Student: The target is a bacterial HIRAN domain-containing protein: MNTMQYQPSRHIMDFHLAGFAYCDGLDVIEELRLGQAVQLVREEGNPHDPDAVAVLYKNTKIGYVPAQYNGLFSTLLYYGHGDILEARIQMVNLETHPERQFRVVVKVTDARGDVGA

The starting binder is a nanobody: ELQLVESGGGLVQAGGSLTVSCAASGDISRYDVLGWSRQAPGKERELVAEIYIKGLIYYADTVKGRFTISRDNAKNTLYLQMNSLKPEDTAMYYCAAGVVVNARAIYIHWGQGTQVTVSG

The predicted pose of the binder on its target:
Amino acid sequence: MNTMQYQPSRHIMDFHLAGFAYCDGLDVIEELRLGQAVQLVREEGNPHDPDAVAVLYKNTKIGYVPAQYNGLFSTLLYYGHGDILEARIQMVNLETHPERQFRVVVKVTDARGDVGA
Amino acid sequence: ELQLVESGGGLVQAGGSLTVSCAASGDISRYDVLGWSRQAPGKERELVAEIYIKGLIYYADTVKGRFTISRDNAKNTLYLQMNSLKPEDTAMYYCAAGVVVNARAIYIHWGQGTQVTVSG
Repeated sequence: MNTMQYQPSRHIMDFHLAGFAYCDGLDVIEELRLGQAVQLVREEGNPHDPDAVAVLYKNTKIGYVPAQYNGLFSTLLYYGHGDILEARIQMVNLETHPERQFRVVVKVTDARGDVGA
Repeated sequence: ELQLVESGGGLVQAGGSLTVSCAASGDISRYDVLGWSRQAPGKERELVAEIYIKGLIYYADTVKGRFTISRDNAKNTLYLQMNSLKPEDTAMYYCAAGVVVNARAIYIHWGQGTQVTVSG
């Protein structure tokens, strides 16, 4: 009997979403809630950071992975390993400064054969 | 070089209202962020309000609910409507225009300021 082995998702990083105030997140603001899925996409044409990773909700760019964290994700995405990443909204607080209104958590598929606690 | 000139400051009693304006010599719609800051004697300059190019608005906790930032791109003017004024709001008020670098605002043009004094 062939069964698919369970592969847990492990926390790898979380961060404040950068650049929300300069992207189109206000167009989808009422949908940006705790637990909503977002996508990490390389922005190869970014003139300020060749490793820039945009954060999208559906087809709307809502911000960026901060530059200090984007290298790992940029590399994985460049080589086509985006499918092992799961990014979700971790926190929403619209009352604080725009640089701190959203947090994103990223988990990675743990494909090791013996994955205990 | 963009020039910013504030006006509309003055003396007002506590509980009163005042609007300060910031006239720009050029097109303010080209900037990523416009804002008001203030500086009271002996204190550091503090951010009061910002309006971002995509329409997001931020207020400092000390003024939230009392102050309203707005802009008129056709007149190249930024406004700050101040209601329910308190003596603690006494300061020199500066407007500024900025750009985004690495997802952070950098204010590159500043006005000379307009004095707001709240008595009582």

Where do they meet?

Tutor: Mostly on the target's loops. With each chain numbered sequentially, binder Asp32, Tyr52, Lys54 and Val100 surround target Tyr22, and Lys54 forms a salt bridge with target Asp24. Binder Tyr52, Leu56 and Tyr58, all in the CDR2 loop, rest against target Pro98, while binder Glu50 hydrogen-bonds to target His97. These structures, and every gain, loss or tie we discuss, are computed rather than measured.

Student: Call the best design so far the parent sequence. How does the first trial, Ala105Pro, compare with it?

Tutor: It probably matches the parent sequence, which stays as it is. At this position in the binder's CDR3 loop, alanine and proline both only graze target Tyr22. Binder Lys54 loses contact with target Cys23, at no evident cost.

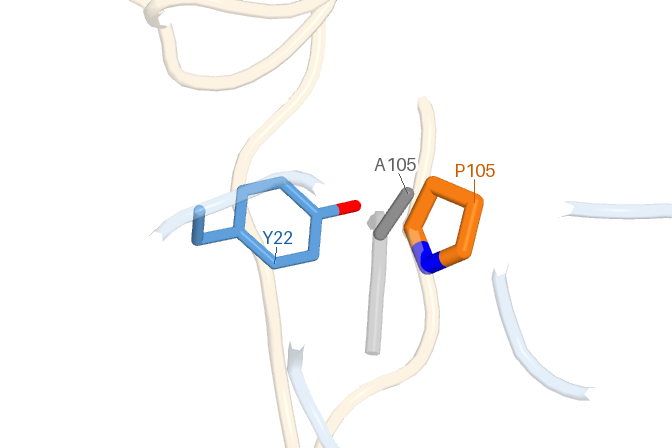
Ala105Pro beside target Tyr22, with the old side chain gray, the new one orange and the target blue. Throughout, dashed lines are the polar contacts of just the one model drawn; the text goes by what most predictions agree on, which may be fewer bonds.

Student: Is binding impaired by Arg104Gly?

Tutor: Yes, severely in the prediction. Binder Arg104 has no consistent partner on the target, yet the variant cannot be placed with confidence. The contacts don't explain the loss.

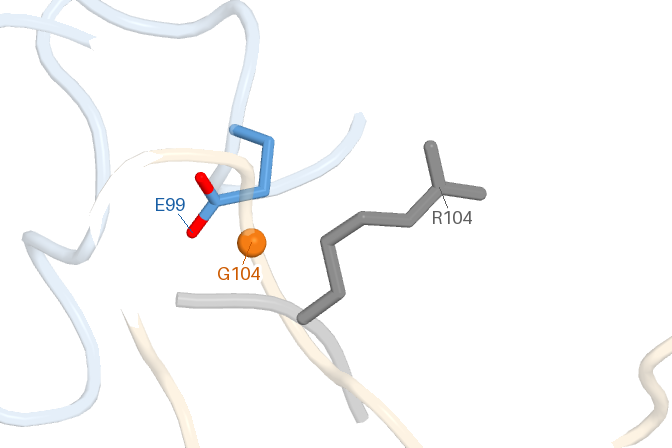
Arg104Gly with target Glu99.

Student: Would you expect Lys54Trp to loosen the binder's hold?

Tutor: Yes, it is predicted to loosen greatly. Binder Lys54 lies along target Tyr22 and Cys23 and pairs its charge with target Asp24. Tryptophan gives no reliable complex, perhaps because it is bulky, perhaps because it is uncharged.

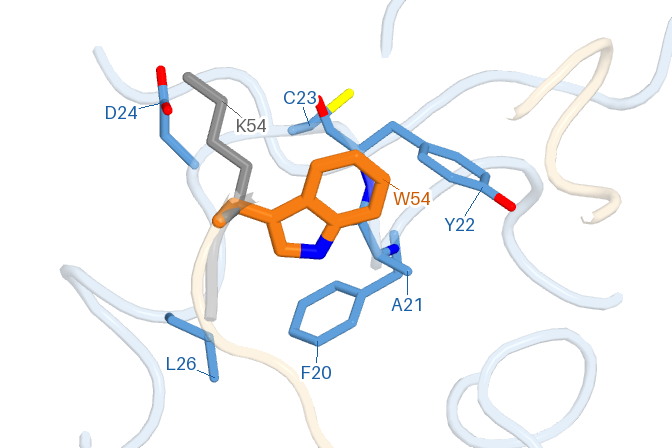
Lys54Trp laid onto the earlier pose, with target Phe20, Ala21, Tyr22, Cys23, Asp24 and Leu26.

Student: How does the smaller Lys54Leu measure up?

Tutor: It probably falls far short too, again without a dependable placement. Leucine offers a hydrocarbon surface but no salt bridge to target Asp24. Two failures of different size suggest that the positive charge matters.

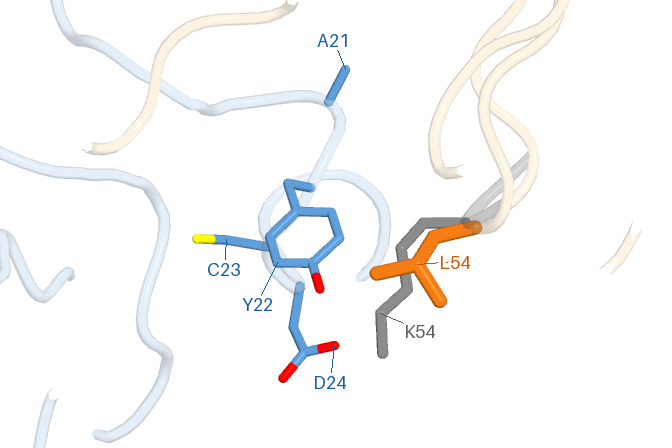
Lys54Leu with target Ala21, Tyr22, Cys23 and Asp24.

Student: Does Val100Gly/Arg104Gly impair binding?

Tutor: Not at all; predicted binding is greatly enhanced, and this becomes the parent sequence. The binder gives up the packing of Val100 against target Tyr22 and of Ala103 against target Ala18. In return, the backbones of binder Gly104 and Val101 hydrogen-bond to target Tyr22, Val101 meets target His48, and binder Asn102 bonds to target Asp49.

Glycine allows backbone angles that other residues resist, so CDR3 may be settling into a new shape. Since Arg104Gly alone does badly and Val100Gly is not tried alone, the credit belongs to the pair.

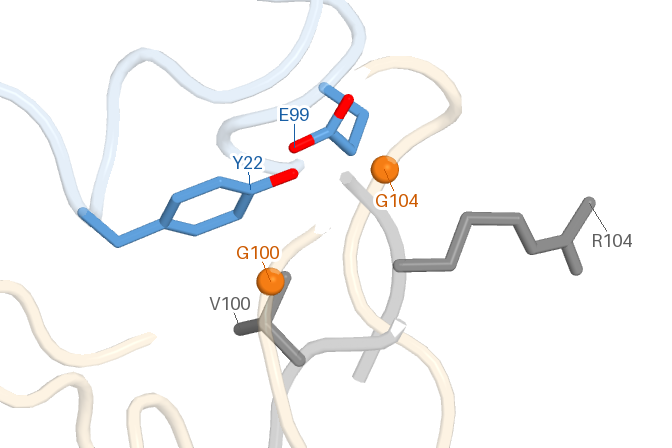
Val100Gly/Arg104Gly with target Tyr22 and Glu99.

Student: Would Val101Gly loosen the hold?

Tutor: No, the modelled hold tightens, and the mutation is kept. Binder residue 101 stops packing against target His48 but retains its backbone bond to target Tyr22. Binder Gly104 loses its own bond to that tyrosine, while binder Lys64 picks up a salt bridge to target Glu95 that comes and goes among the variants. Position 101 seems to contribute mainly its backbone.

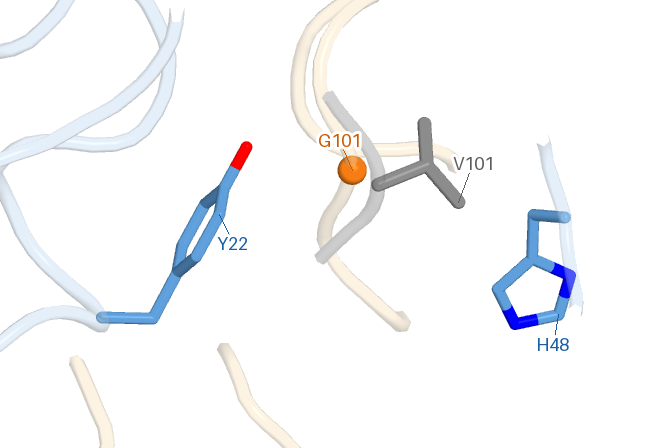
Val101Gly with target Tyr22 and His48.

Student: Evaluate Ala105Pro against this parent sequence.

Tutor: It probably underperforms, so alanine stays. The proline only brushes target Tyr22 and His97. Meanwhile binder Gly101 loses its bond to target Tyr22, and binder Asn102 loses its bond to target Asp49 and its packing with target Tyr64. Proline's ring restricts the backbone, which may pull these neighbours out of position.

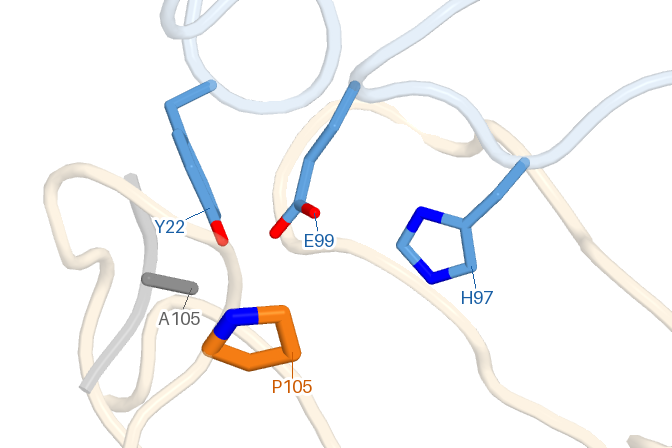
Ala105Pro with target Tyr22, His97 and Glu99.

Student: Is binding impaired by Ile106Glu?

Tutor: No, it is predicted to improve, and Glu106 joins the parent sequence. Neither side chain keeps contact with the target, so the contacts offer no explanation. An effect on the loop's shape or solvent exposure is only a guess.

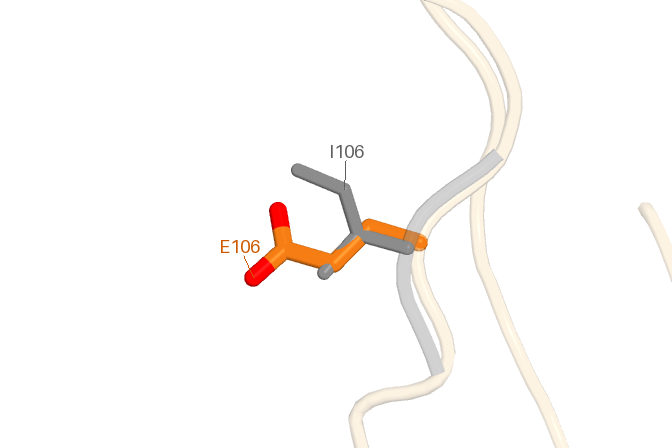
Ile106Glu, with no target residue close enough to be drawn.

Student: With Glu106 in place, would you expect Ala105Pro to loosen the hold?

Tutor: No, here the computed hold tightens, and the proline is carried forward. Where alanine skims target Tyr22 and Glu99, proline sits against both, and the backbone of binder Gly100 gains a hydrogen bond to target His48. Only binder residue 106 has changed since the previous proline trial, so that neighbour apparently influences whether the rigid ring fits.

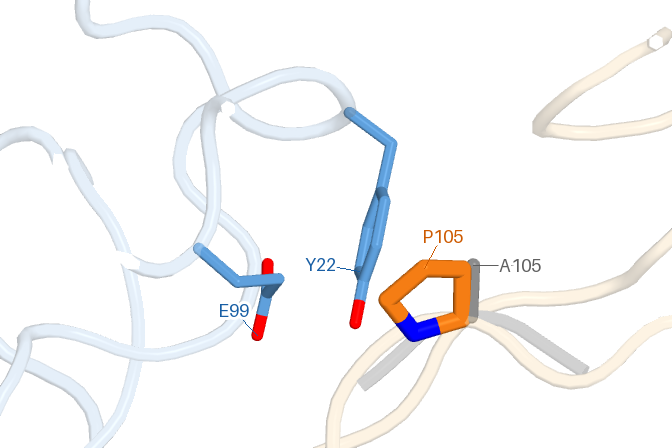
Ala105Pro with target Tyr22 and Glu99.

Student: How does Tyr58Asn/Asn102Arg compare with the parent sequence?

Tutor: It probably does far worse, and no trustworthy complex emerges. In the parent sequence, Tyr58 covers target Thr96, His97 and Pro98. Binder Asn102 nestles among target Asp49, Ala52, Tyr64 and Ala67, hydrogen-bonding to the aspartate and, backbone to backbone, to Ala67. Losing the ring, crowding that niche with arginine, or both could be responsible.

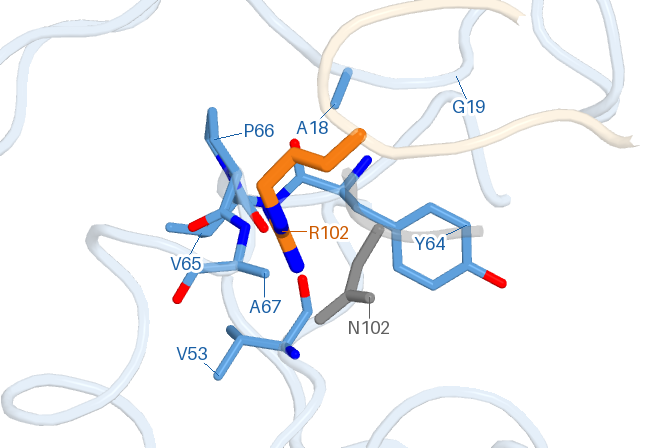
Asn102Arg laid onto the earlier pose, with target Ala18, Gly19, Val53, Tyr64, Val65, Pro66 and Ala67.

Student: Does binding suffer with Gly104Glu?

Tutor: Yes, the predicted loss is large. Both residues touch the target only lightly, but with glutamate the backbone bonds from binder Gly100, Gly101 and Asn102 to target His48, Tyr22 and Ala67 disappear. A new bond from binder Tyr52 to target His97 doesn't compensate. A side chain here may distort the loop, and this one might also be repelled by target Glu99.

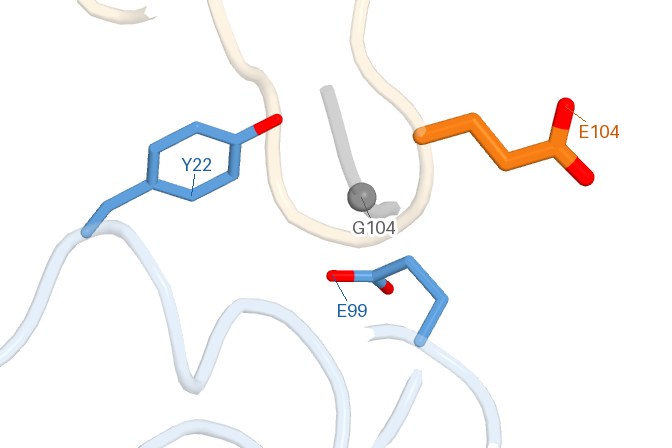
Gly104Glu with target Tyr22 and Glu99.

Student: Would Gly100Ala weaken the grip?

Tutor: Yes, it is expected to weaken. Alanine leans on target Tyr22, as the original valine does, but the backbone bond to target His48 goes. So do the bonds from binder Gly101 to target Tyr22 and binder Asn102 to target Asp49. Even a methyl group seems to keep the loop from seating closely.

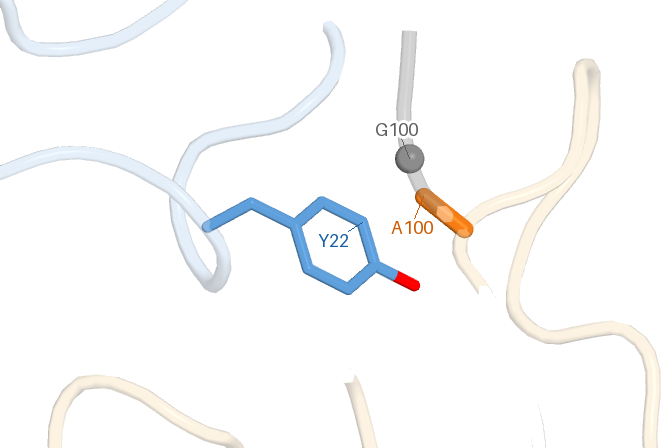
Gly100Ala with target Tyr22.

Student: Evaluate Pro105Asn against the parent sequence.

Tutor: It probably underperforms. Asparagine hydrogen-bonds to target Tyr22 in place of proline's packing against target Tyr22 and Glu99. Binder Gly100 and Gly101 lose their backbone bonds, and binder Ile53 loses its contact with that tyrosine. The new bond appears to be worth less than the shape proline supports.

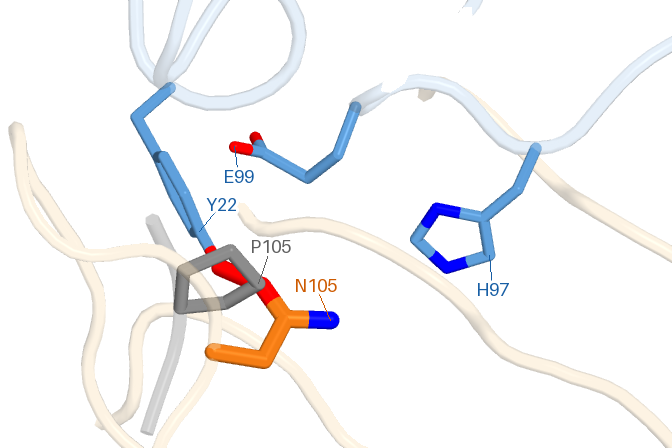
Pro105Asn with target Tyr22, His97 and Glu99.

Student: Is binding impaired by Glu50Leu/Gly101Met?

Tutor: Yes, heavily, according to the prediction. Leucine cannot make binder Glu50's hydrogen bond to target His97 and scarcely reaches it. Methionine lies against target His48, but position 101 loses its backbone bond to target Tyr22, and binder Gly100 its bond to target His48. Both mutations trade polar bonds for greasy side chains, and their shares of the loss can't be separated.

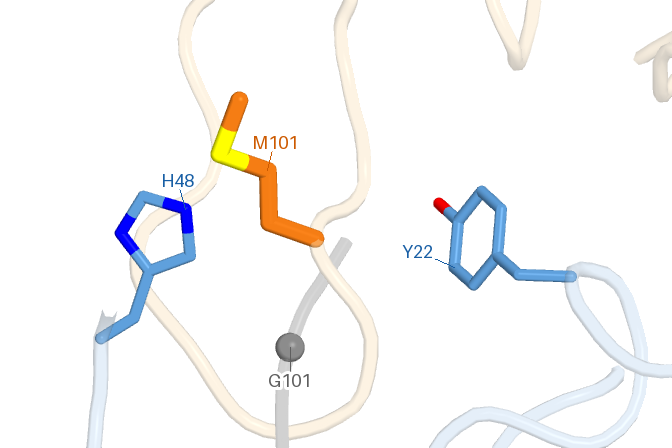
Gly101Met with target Tyr22 and His48.

Student: Would you expect Pro105Ser to loosen the hold?

Tutor: Yes, the modelled hold loosens sharply. Like asparagine, serine bonds to target Tyr22, while proline's packing and the backbone bonds of binder Gly100 and Gly101 vanish. The repeated pattern suggests that proline helps organize the loop in this parent sequence.

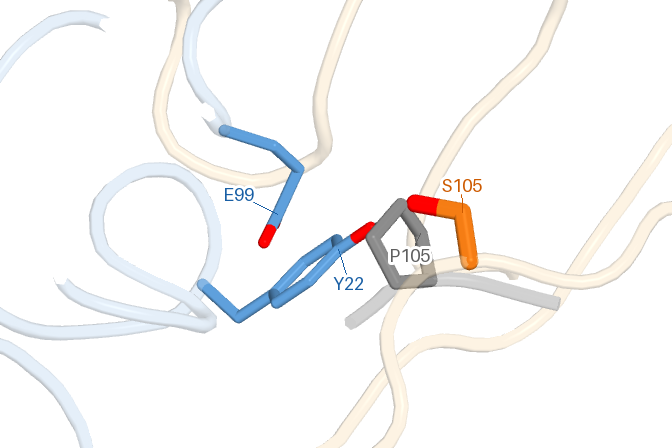
Pro105Ser with target Tyr22 and Glu99.

Student: How does Tyr58Ala fare against the parent sequence?

Tutor: Probably far worse. Alanine still reaches target His97 and Pro98 but not Thr96, and binder Lys54 slips off target Cys23. This trial isolates position 58, and suggests that a broad aromatic ring covers this target loop in a way a methyl group cannot.

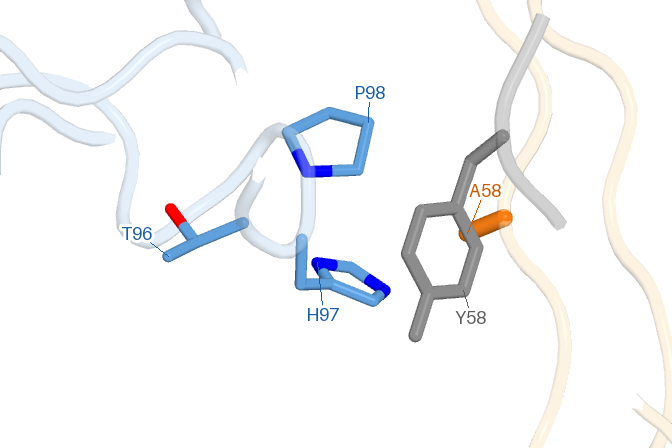
Tyr58Ala with target Thr96, His97 and Pro98.

Student: Does Tyr52Leu impair binding?

Tutor: Yes, predicted binding is much poorer, with no convincing placement on the target. Binder Tyr52 spans two target loops, touching Ala21 and Tyr22 on one and Pro98 on the other. Leucine is hydrophobic, but presumably lacks the reach and flat face to bridge them.

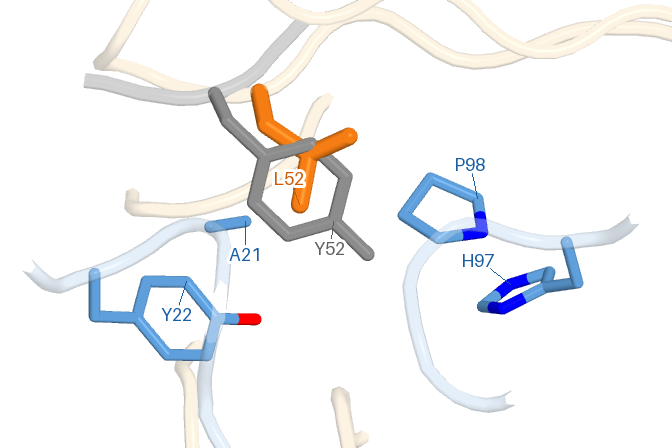
Tyr52Leu with target Ala21, Tyr22, His97 and Pro98.

Student: Would Asn102Gly loosen the hold?

Tutor: Yes, a much looser hold is predicted. Asparagine's bonds to target Asp49 and Ala67 give way to faint contacts with target Ala18, Gly19, Pro66 and Glu99, and binder Gly100 and Gly101 lose their backbone bonds. The asparagine may be the anchor for this flexible stretch.

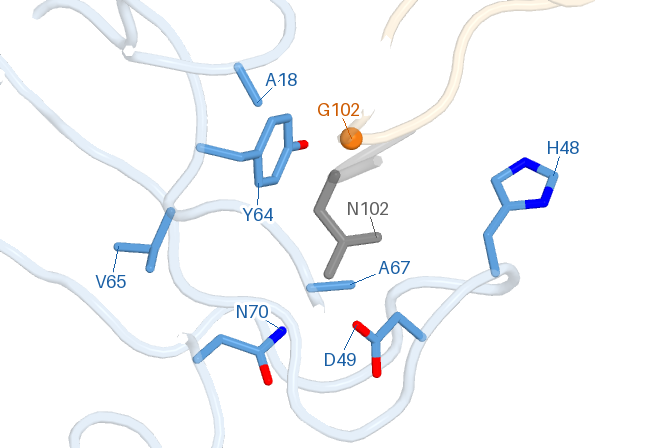
Asn102Gly with target Ala18, His48, Asp49, Tyr64, Val65, Ala67 and Asn70.

Student: And how does Asn102Trp compare?

Tutor: It probably underperforms by a wide margin. Tryptophan rests on target Ala67 without asparagine's hydrogen bonds, and the backbone bonds of binder Gly100 and Gly101 again go. With both smaller and larger replacements faring badly, the niche seems to suit a compact polar side chain.

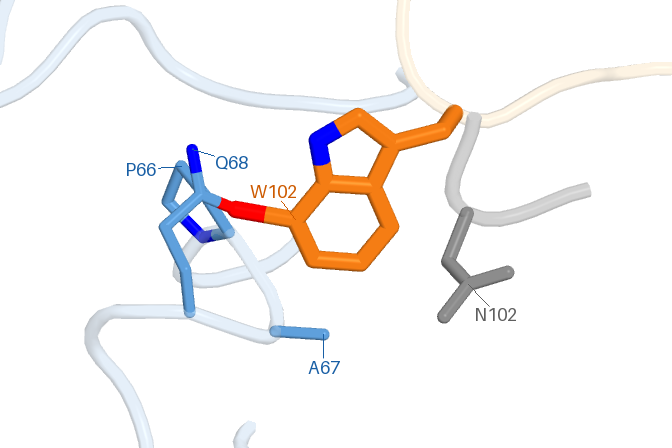
Asn102Trp, with the old binder laid onto the new pose, beside target Pro66, Ala67 and Gln68.

Student: Which design comes out best overall?

Tutor: The one carrying Val100Gly/Val101Gly/Arg104Gly/Ala105Pro/Ile106Glu. It is predicted to bind far better than the starting nanobody, and its interface is modelled with confidence. Its sequence is: ELQLVESGGGLVQAGGSLTVSCAASGDISRYDVLGWSRQAPGKERELVAEIYIKGLIYYADTVKGRFTISRDNAKNTLYLQMNSLKPEDTAMYYCAAGVGGNAGPEYIHWGQGTQVTVSG

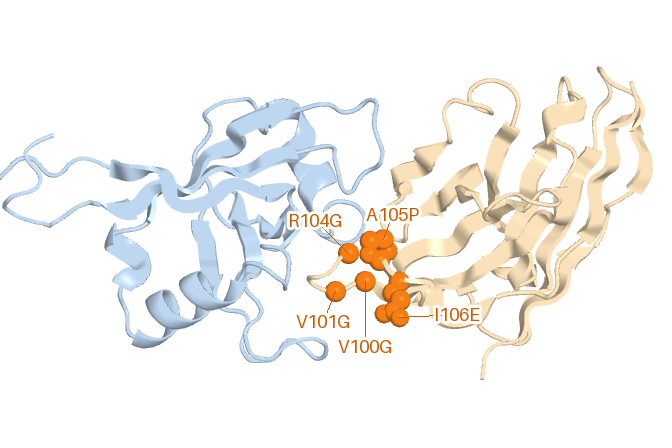
The final complex, with the target pale blue, the binder pale orange and the side chains that differ from the start as orange spheres.

Student: So what does this target want from a binder?

Tutor: In CDR2, the predictions favor aromatic rings at binder positions 52 and 58, against target Tyr22 and the loop around target Pro98, and a positive lysine at 54 facing target Asp24. Binder Asp32, Glu50, Ile53 and Leu56 also make contacts, though none is tested alone.

In CDR3, they favor glycines at 100 and 101, whose backbones bond to target His48 and Tyr22, and asparagine at 102 to engage target Asp49 and Ala67. Glycine at binder 104 is favored together with Gly100, and proline at 105 once Glu106 is present.

They argue against removing the CDR2 rings or the lysine's charge, adding side chains at those glycines, resizing binder Asn102, or trading Pro105 for a polar residue whose new hydrogen bond comes at the expense of the loop's backbone bonds.